Reading a nanobody interface through successive changes: a worked example on a DUF4360 domain-containing protein

The target is a DUF4360 domain-containing protein from Pseudomonadota, and the sequence shown may be one domain of it.

Target sequence: MKYIPLLLTSAFLAACNGSATVSVDIEIEDLLFTDLTYDDLPFSDVSINGATFSGSGCPAGSGDMIVSPDKKSISVLLDDYIVDAGDGSGLVNRSKCDIAISLDIPEGYRAILMDADYRLAVDLTEGSLAEFTRQYFFSGGKSETFQDSWSGKLENLEVELPDRLGAYGGSLSECGQDVIFRSKTSLYASVPHDGETAFIAVDSLDFKSSAQFDYYLDYVVCD

The binder is a nanobody, numbered sequentially along the chain shown.

Starting nanobody sequence: QVQLVESGGGLVQAGGSLRLSCAASGFTETPFKMAWYRQAPGKEREWVAAIYRYGSYIKYADSVKGRFTISRDNAKNTVYLQMNSLKPEDTAVYYCYVRGDGDYWGQGTQVTVSA

A model of the two together, with the target as the first chain:
């Protein structure tokens, strides 16, 4: 499909107010690129078959999963994923969430985890500490680990936390069918003594009370 | 301007019940944490119960577990403490505490439990 040669004339510069000119050019260029890329991977043949949850942060049966139509975005919704210390919870606490997502991918393809997004709520009094550790891998593959920590006095801090695995080549599945994506996270809270408090939670992106994990995938031809 | 108004205290016989209320005003969004503390005569203020905005996360001091219940109404920004099976040891001034954009304390309400 080759419609490019005449649409890029100098008259396009004179009509910079014309959104119709931009949309027409964008339609042609988008169609051309989209057809070449997506015709090679029928997204109807990708299946995301469900998730299992384990750990104190997401007990079995406690979560839901929403998958985008193109199978490139997965949102996991949990009831609560919280850890705190102080106020009767002891001086040090940890909560963990292990998520396993089963995918069927067309033969000759592999999955790539590109990005993961979180929103956190962190509240610390003097000398208190919180940590969030994330580990991602496809079973049999290389794992990627991210860790962030907060310390000192922080009052109701909201954190948008992106893990950009795509900048490092992404986390890759093996080539073939029946892959399992693993997301293993932990929350940690500590206080130096009674009278101080620490709180960390994974929040939702829309400020609801439920925890939300967003994963962004891509699919590529195997070498 | 943030204001906390406590109510529901009073005199009750051992084994009885009281319900404390704390209406919070002047917040533009649901507070991060709402809690009850108490101070008996000659003692330091001690934490009793807390409720967080996240998933109704709730905590109790060991001394009140199974007898006291904290709850809240987010539409009214009001926190409640239902106190059952009251003991003379529960006699104290009970303070509402709210944490959001800072720490806020109520004036306190007296609870007296007679033997």
């Amino acid at each position: 499909m080759k419609y490019i040669p005449l649409l890029l004339t100098s008259a396009f510069l004179a009509a910079c107010n014309g959104s119709a000119t931009v949309s027409v050019d964008i339609e042609i260029e988008d169609l051309l690129f989209t057809d070449l890329t997506y015709d090679d991977l029928p997204f109807s043949d990708v299946s995301i078959n469900g998730a299992t949850f384990s750990g104190s942060g997401c007990p079995a049966g406690s979560g839901d999963m929403i998958v985008s139509p193109d199978k490139k975005s997965i949102s996991v919704l949990l009831d609560d994923y919280i850890v705190d210390a102080g106020d009767g919870s002891g001086l040090v606490n940890r909560s963990k969430c292990d998520i396993a997502i089963s995918l069927d991918i067309p033969e000759g393809y592999r999955a790539i985890l590109m990005d993961a997004d979180y929103r956190l709520a962190v509240d610390l009094t003097e000398g208190s500490l919180a940590e969030f550790t994330r580990q991602y891998f496809f079973s049999g593959g290389k794992s990627e680990t991210f860790q962030d920590s907060w310390s000192g006095k922080l009052e109701n801090l909201e954190v948008e936390l992106p893990d950009r695995l795509g900048a490092y080549g992404g986390s890759l599945s093996e080539c073939g069918q029946d892959v399992i994506f693993r997301s293993k996270t932990s929350l940690y809270a500590s206080v130096p003594h009674d009278g101080e408090t620490a709180f960390i939670a994974v929040d939702s992106l829309d400020f609801k009370s439920s925890a939300q994990f967003d994963y962004y995938l891509d699919y590529v031809v195997c070498d | 301007q943030v204001q906390l108004v406590e109510s529901g205290g009073g005199l009750v016989q051992a084994g009885g019940s009281l319900r404390l209320s704390c209406a919070a005003s002047g917040f533009t969004e649901t507070p991060f944490k709402m809690a009850w503390y108490r101070q008996a005569p000659g003692k330091e203020r001690e934490w009793v119960a807390a409720i967080y905005r996240y998933g109704s996360y709730i905590k109790y001091a060991d001394s009140v577990k199974g007898r006291f219940t904290i709850s809240r109404d987010n539409a009214k920004n009001t926190v409640y403490l239902q106190m059952n099976s009251l003991k003379p040891e529960d006699t104290a001034v009970y303070y509402c505490y709210v944490r959001g954009d800072g720490d806020y304390w109520g004036q306190g309400t007296q609870v007296t439990v007679s033997a």

Every structure and every effect described here is computed, resting on how a structure prediction model rated the modelled interface, and nothing was measured in a laboratory.

The first candidate carried four changes to the starting design, which served as the first reference: Y52Q, G55A and Y57R in CDR2, and G102A in CDR3. In the reference, the binder's Y52 lay against the target's F199. Y57 packed against I82, D84 and F199 of the target and also hydrogen-bonded to D84. G55 only grazed the target's D80 and S209, and G102 came just within reach of E155. Predicted binding deteriorated greatly versus the reference, which therefore stayed in place. The model gave no reliable placement for the changed residues, so no new contacts can be read. Losing two aromatic rings beside F199 may have contributed, but four changes made together cannot be separated.

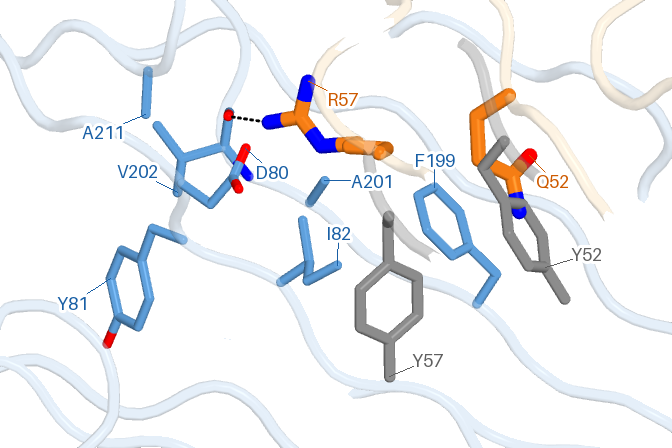
Close-up of Y57R and Y52Q, with the old side chains in gray, the new ones in orange and the target's residues, including I82, D84 and F199, in blue. The close-ups each come from a single predicted structure, whose polar contacts are dashed; some don't hold up in repeat predictions, and the text doesn't count them.

The next candidate made a single change in CDR3, R99G. The binder's R99 packed against the target's D123 and formed a salt bridge with it. The change was predicted to be strongly destabilizing for binding, and the reference was kept. No trustworthy pose emerged for G99. The likely reason is charge: glycine has no side chain with which to answer the acidic D123.

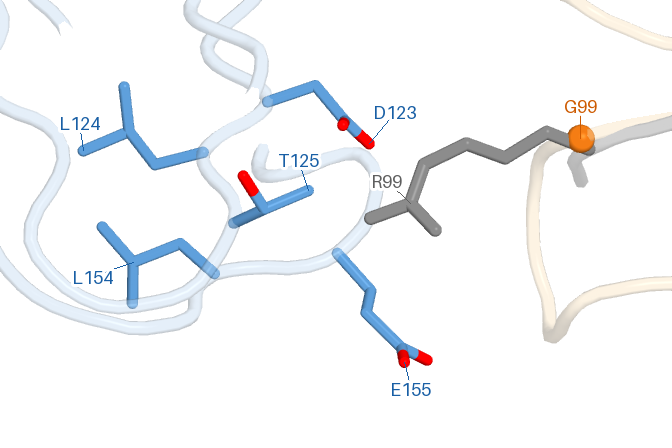
Close-up of R99G, laid onto the earlier design's pose, with the target's D123, L124, T125, L154 and E155.

A further candidate tested Y52G in CDR2, removing the tyrosine that rested on the target's F199. In silico, this looked like a severe downgrade for the binder, and the reference did not move. The position of G52 could not be modelled with confidence. Since glycine offers no ring to set against F199, the loss of aromatic packing is a reasonable inference.

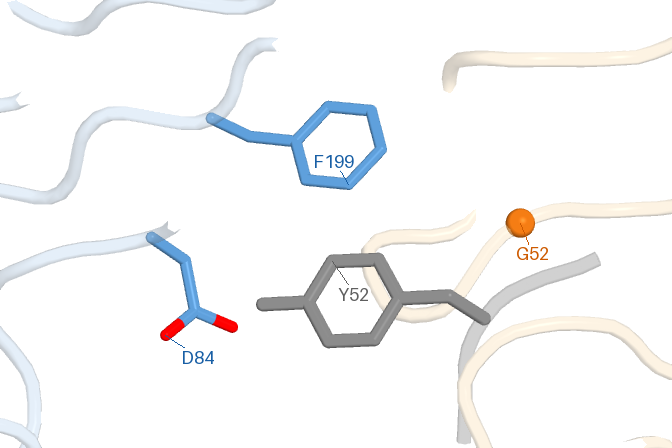
Close-up of Y52G, with the target's D84 and F199.

Another candidate changed CDR2 at the neighboring position, R53N. In the reference, the binder's R53 formed a salt bridge with the target's E158. Swapped into the reference, the change was predicted to improve binding to the target, and the design carrying N53 became the new reference. N53 itself only skimmed the target's F207. Elsewhere, the binder's Y37 gained a hydrogen bond to D87, W47 reached G88, and Y54 packed against I82. The gain came despite the loss of a salt bridge, and the contacts of N53 do not explain it; the shorter, uncharged side chain may simply have let the surrounding residues settle better.

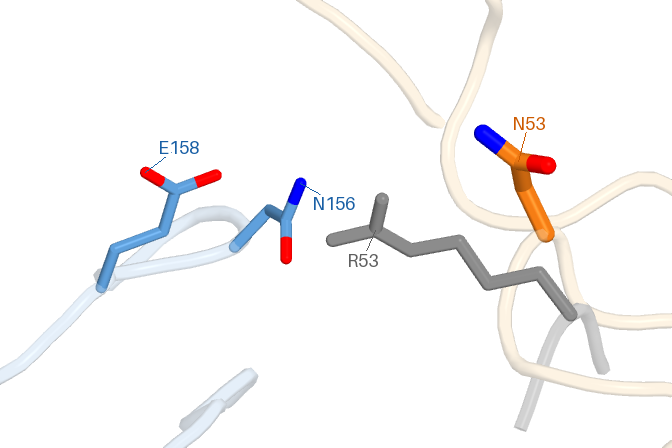
Close-up of R53N, with the target's N156 and E158.

The following candidate combined F32Y in CDR1, N53Y and Y57H in CDR2, and R99T in CDR3. The binder's F32 packed against the target's D123, N156 and F199, while N53 made only its slight approach to F207. Y57 kept its packing against I82, D84 and F199 and its hydrogen bond to D84. R99 held its salt bridge to D123, and its side chain also hydrogen-bonded to the backbone of L124 and L154. Predicted binding deteriorated sharply versus the reference, which was retained. None of the four new residues could be placed reliably. Threonine cannot supply the positive charge that R99 offered D123, which may be part of the cause, but the bundle does not isolate it.

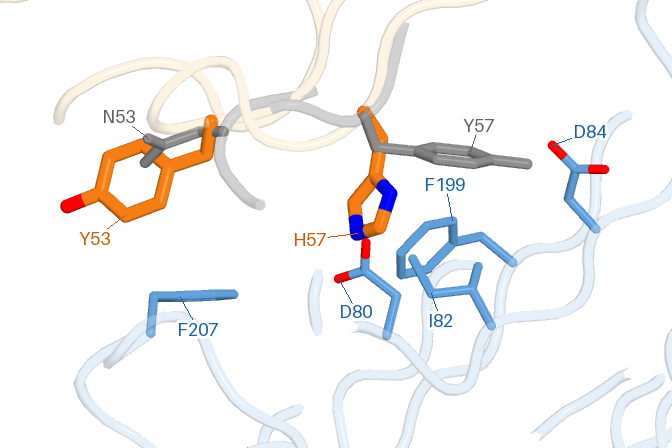
Close-up of Y57H and N53Y, laid onto the earlier design's pose, with the target's D80, I82, D84, F199 and F207.

Next came a candidate with Y52L, Y54L and Y57F in CDR2 and G100M in CDR3. Y52 and Y57 of the binder had the contacts already described. Y54 packed against the target's I82, A121, F199, A201, D203 and F207, and hydrogen-bonded to D203 and to the backbone of V202. G100 had no steady contact with the target. The combination was predicted to be highly destabilizing for binding, so the reference stood. Again the model offered no dependable pose. The set removed several tyrosine hydroxyls and two aromatic rings at once, a plausible source of trouble, though no one change can be blamed.

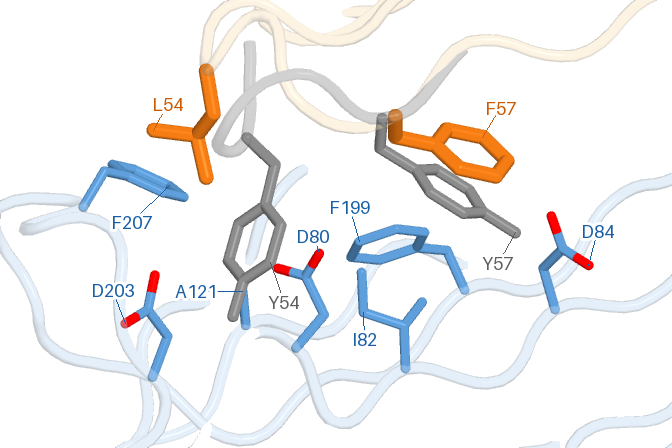
Close-up of Y54L and Y57F, laid onto the earlier design's pose, with the target's D80, I82, D84, A121, F199, D203 and F207.

Position 54 in CDR2 was then changed alone, as Y54V, replacing the tyrosine whose many contacts have just been listed. The model rated this as an upgrade for the binder, and the design with V54 became the reference. V54 packed against only A121 and F199 of the target, and the tyrosine's hydrogen bonds were gone. The shorter contact list does not account for the improvement. One inference is that a small nonpolar side chain suits the nonpolar surface offered by A121 and F199.

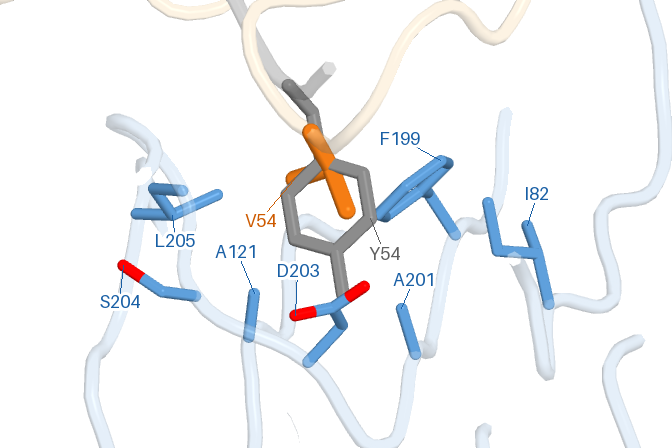
Close-up of Y54V, with the target's I82, A121, F199, A201, D203, S204 and L205.

A candidate with F32I in CDR1 followed. The binder's F32 packed against the target's D123, N156 and F199. Placed in the reference, the change was predicted to impair binding, plainly though not drastically, and it was not carried forward. I32 kept all three contacts, and the binder's R99 came to pack against E155, but Y37 lost its hydrogen bond to D87. With the local contacts preserved, the loss of the aromatic ring is only a tentative explanation.

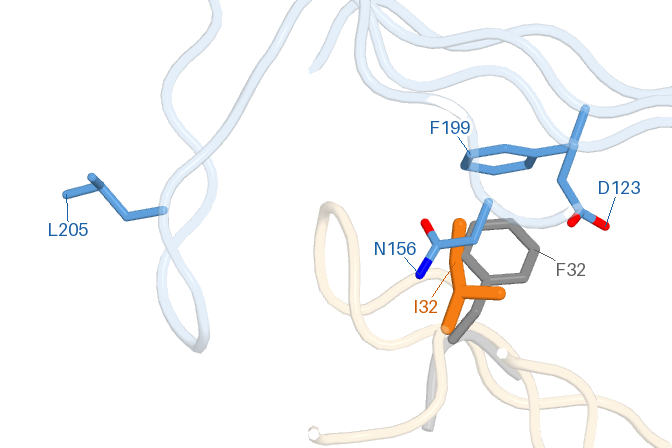
Close-up of F32I, with the target's D123, N156, F199 and L205.

The next candidate changed E29F, also in CDR1. The binder's E29 had no steady contact with the target. Predicted binding deteriorated heavily versus the reference, which remained as it was. F29 had no reliable modelled position, and because E29 had not been touching the target, the contacts give no reason for the result.

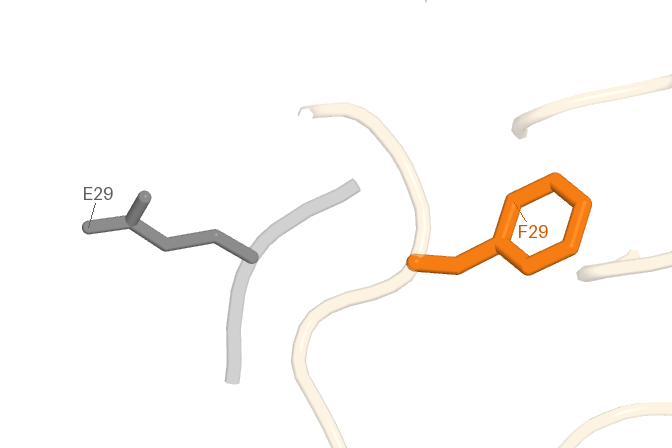
Close-up of E29F, laid onto the earlier design's pose, with no target residue close enough to be drawn.

In another candidate, V54I altered CDR2 at the residue that packed against the target's A121 and F199. The change was predicted to be neutral for binding, and the reference was left unchanged. I54 still packed against F199 but no longer against A121. The two side chains are both nonpolar and branched, and differ by a single carbon, which fits the similar result.

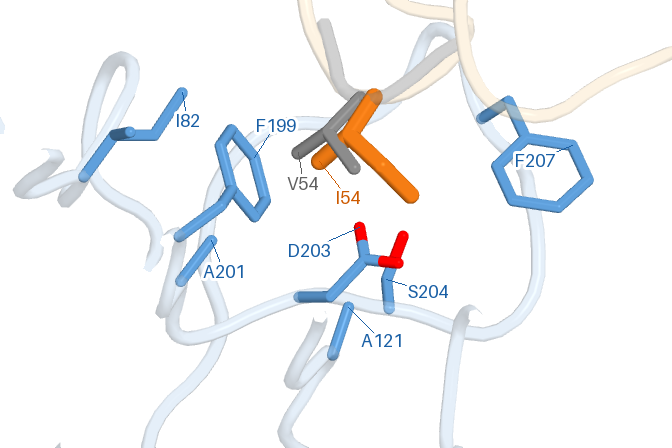
Close-up of V54I, with the target's I82, A121, F199, A201, D203, S204 and F207.

Position 32 in CDR1 was revisited with F32V, again replacing the phenylalanine that packed against the target's D123, N156 and F199. Computation marked this as a severe downgrade, so F32 stayed in the reference. V32 still met D123 and N156 but lost F199. Valine is smaller than either phenylalanine or isoleucine, so it probably falls short of filling this site.

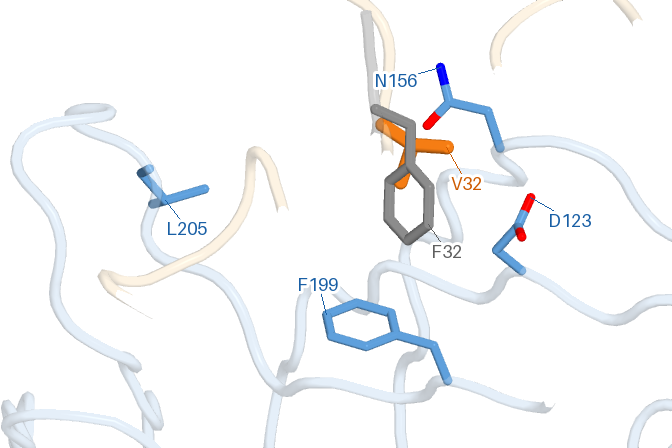
Close-up of F32V, with the target's D123, N156, F199 and L205.

A four-part candidate then joined N53R, V54A and G55K in CDR2 with D101G in CDR3. In the reference, the binder's N53 had no steady target contact, V54 packed against A121 and F199, G55 came close to D80, and D101 lay at the edge of E155. Together, the changes were predicted to impair binding to the target severely, and the reference was kept. R53 now packed against F207, A54 made only a glancing approach to it, and K55 skirted D80 and F207. The backbone of G101 hydrogen-bonded to E155. The whole binder also shifted in its modelled pose. Alanine's smaller side chain may have weakened the packing at position 54, but the shift and the other changes leave this unproven.

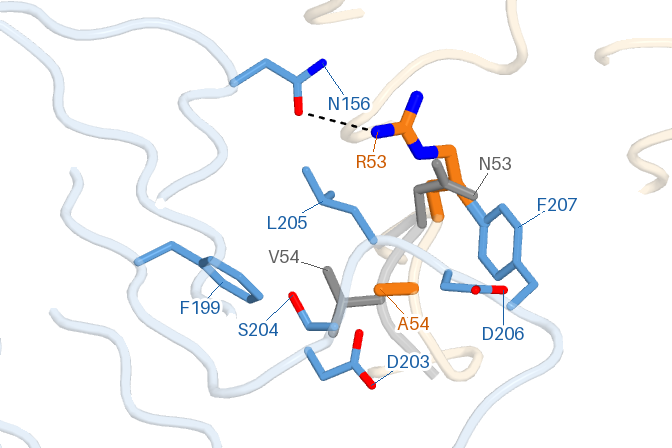
Close-up of V54A and N53R, with the target's N156, F199, D203, S204, L205, D206 and F207.

The next candidate combined E29F, F32I and K33R in CDR1 with S56G in CDR2. Neither E29 nor S56 of the binder had a steady contact with the target. F32 packed against D123, N156 and F199, and K33 formed a salt bridge with D87. Predicted binding improved over the reference, and all four changes were carried forward. F29 now packed against N156. I32 kept its three packing partners and added a hydrogen bond from its backbone to N156, R33 preserved the salt bridge with D87, and G56 remained without contact. The binder's R99 packed against T125 and E155 and hydrogen-bonded through its backbone to N156, though it no longer packed against D123. Y37 lost its hydrogen bond to D87, and W47 its contact with G88. E29F and F32I had each been unfavorable alone, so the gain appears to depend on the combination; which partners matter is unresolved.

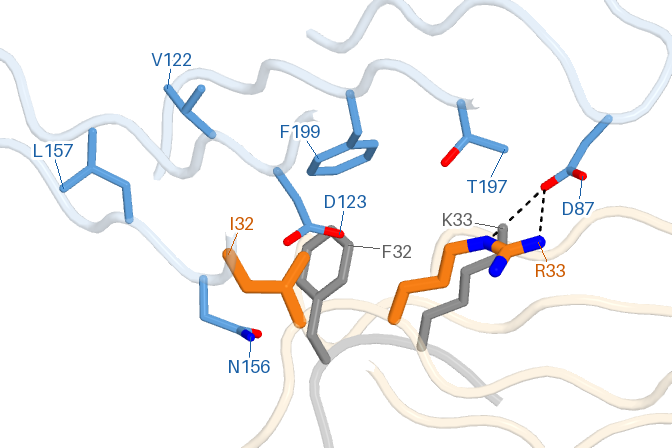
Close-up of F32I and K33R, with the target's D87, V122, D123, N156, L157, T197 and F199.

P31H, another CDR1 change, was tried next. The binder's P31 sat at the fringe of the target's N156. The model judged the change strongly destabilizing for binding, and P31 was kept. H31 remained at the fringe of N156, while the neighboring F29 lost its packing there. Proline restricts the backbone more than histidine does, so the change may have disturbed the loop that positions F29.

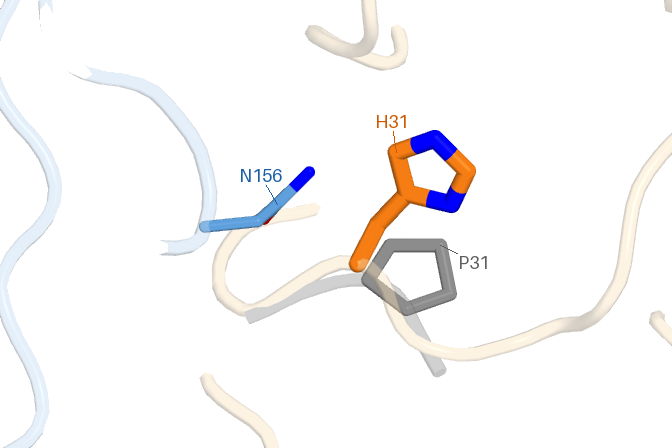
Close-up of P31H, with the target's N156.

A candidate carrying Y57N in CDR2 replaced the tyrosine that packed against the target's I82, D84 and F199 and hydrogen-bonded to D84. Checked computationally, it looked like a drastic downgrade, and the reference was unchanged. N57 could not be placed with confidence. Asparagine is polar but has no aromatic ring, so lost packing is the likelier reason.

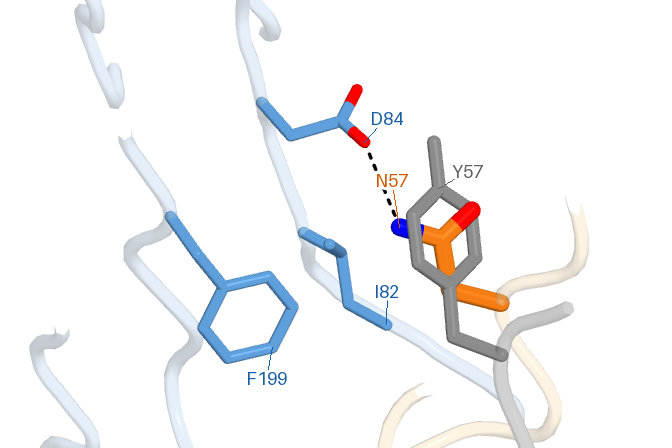
Close-up of Y57N, with the target's I82, D84 and F199.

R33S then altered CDR1 at the arginine that formed a salt bridge with the target's D87. Swapped into the reference, it was predicted to impair binding greatly, and R33 was retained. The model found no reliable position for S33. Serine is uncharged and cannot replace the salt bridge, which probably explains the decline.

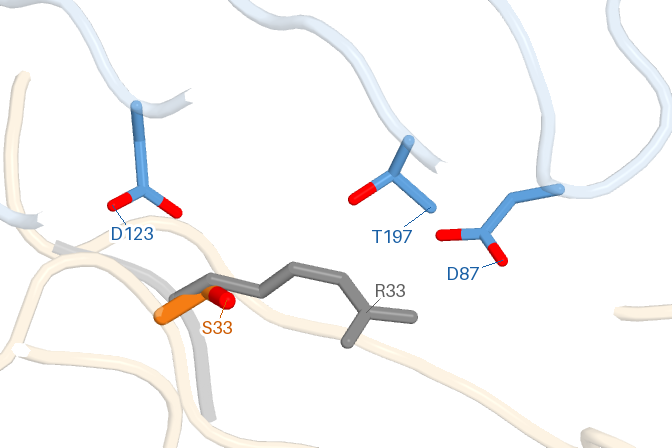
Close-up of R33S, laid onto the earlier design's pose, with the target's D87, D123 and T197.

Another candidate brought together P31L, I32L and R33F in CDR1 and Y57I in CDR2. The binder's P31 lay near N156, I32 packed against D123, N156 and F199 with a backbone hydrogen bond to N156, R33 paired with D87, and Y57 had its usual contacts. Predicted binding deteriorated profoundly versus the reference, which was kept. No new residue had a dependable pose. Phenylalanine cannot replace the charge of R33, a likely contributor, but the changes were not tested separately here.

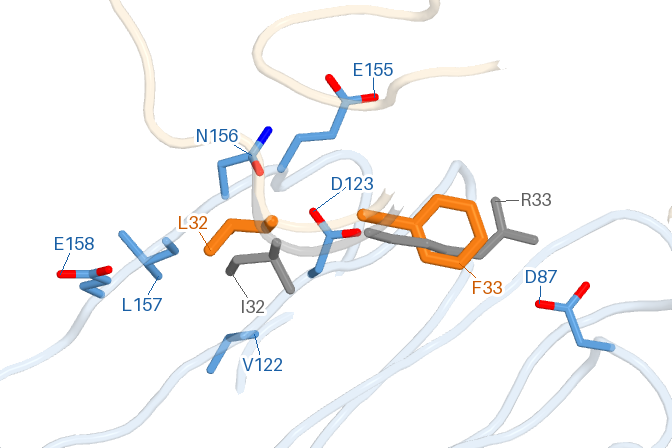
Close-up of I32L and R33F, laid onto the earlier design's pose, with the target's D87, V122, D123, E155, N156, L157 and E158.

A candidate with I32A in CDR1, Y57L and K59L in CDR2, and G100R in CDR3 followed. I32 and Y57 of the binder had the contacts given above. K59 packed against the target's D84 and D87, formed a salt bridge with D84, and hydrogen-bonded to S89 and to the backbone of G86 and D87. G100 barely approached E155 and N156. The set was predicted to be severely destabilizing for binding, and it was not adopted. The new residues had no reliable placement. Leucine lacks the charge that K59 directed at D84, which may have mattered, but the bundle cannot show how much.

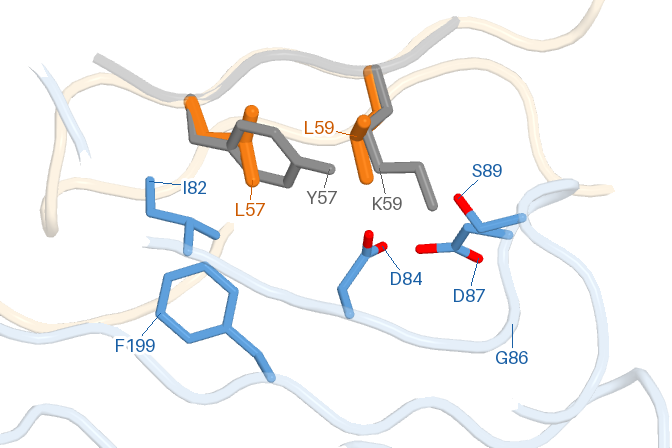
Close-up of K59L and Y57L, laid onto the earlier design's pose, with the target's I82, D84, G86, D87, S89 and F199.

The overall best design was therefore the one carrying R53N, Y54V, E29F, F32I, K33R and S56G. It was predicted to be far better than the starting nanobody, with a confidently modelled interface.

Final nanobody sequence: QVQLVESGGGLVQAGGSLRLSCAASGFTFTPIRMAWYRQAPGKEREWVAAIYNVGGYIKYADSVKGRFTISRDNAKNTVYLQMNSLKPEDTAVYYCYVRGDGDYWGQGTQVTVSA

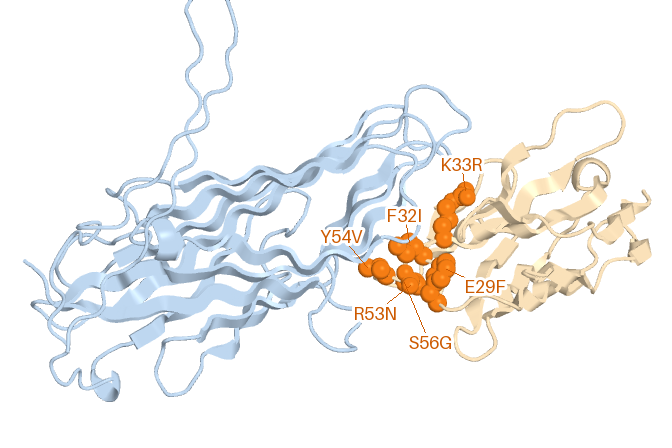
The whole final complex, with the target in pale blue, the binder in pale orange, and the side chains that differ from the start as orange spheres.

Taken together, the predictions favor a binder that sets positive charges against the target's acidic residues and aromatic or compact nonpolar side chains around F199. Position 33 calls for a positive charge facing D87: lysine and arginine both made the salt bridge, and serine alone was strongly unfavorable. Position 99 favors arginine, which pairs with D123. K59 has the richest set of polar contacts, around D84 to S89, and appears worth keeping, although it was changed only within a bundle.

Tyrosine is favored at 52 and 57, where the single changes to glycine and asparagine, respectively, were costly. Position 54 suits valine or isoleucine, both predicted to serve better than the original tyrosine. At position 32, phenylalanine did better than isoleucine or valine when changed alone, yet isoleucine worked alongside F29, R33 and G56. Those four are best treated as a set, and P31 beside them is best left alone.

The predictions advise against giving up positive charge at 33 or 99, or aromatic rings at 52 or 57. They also caution against assuming that more contacts mean a better binder: asparagine at 53 was favored over an arginine that formed a salt bridge, and valine at 54 over a tyrosine with many more contacts. Finally, the binder's D103 forms a salt bridge with K153 in the final model but also lies close to the like-charged E155. It was never changed, so its net value remains open.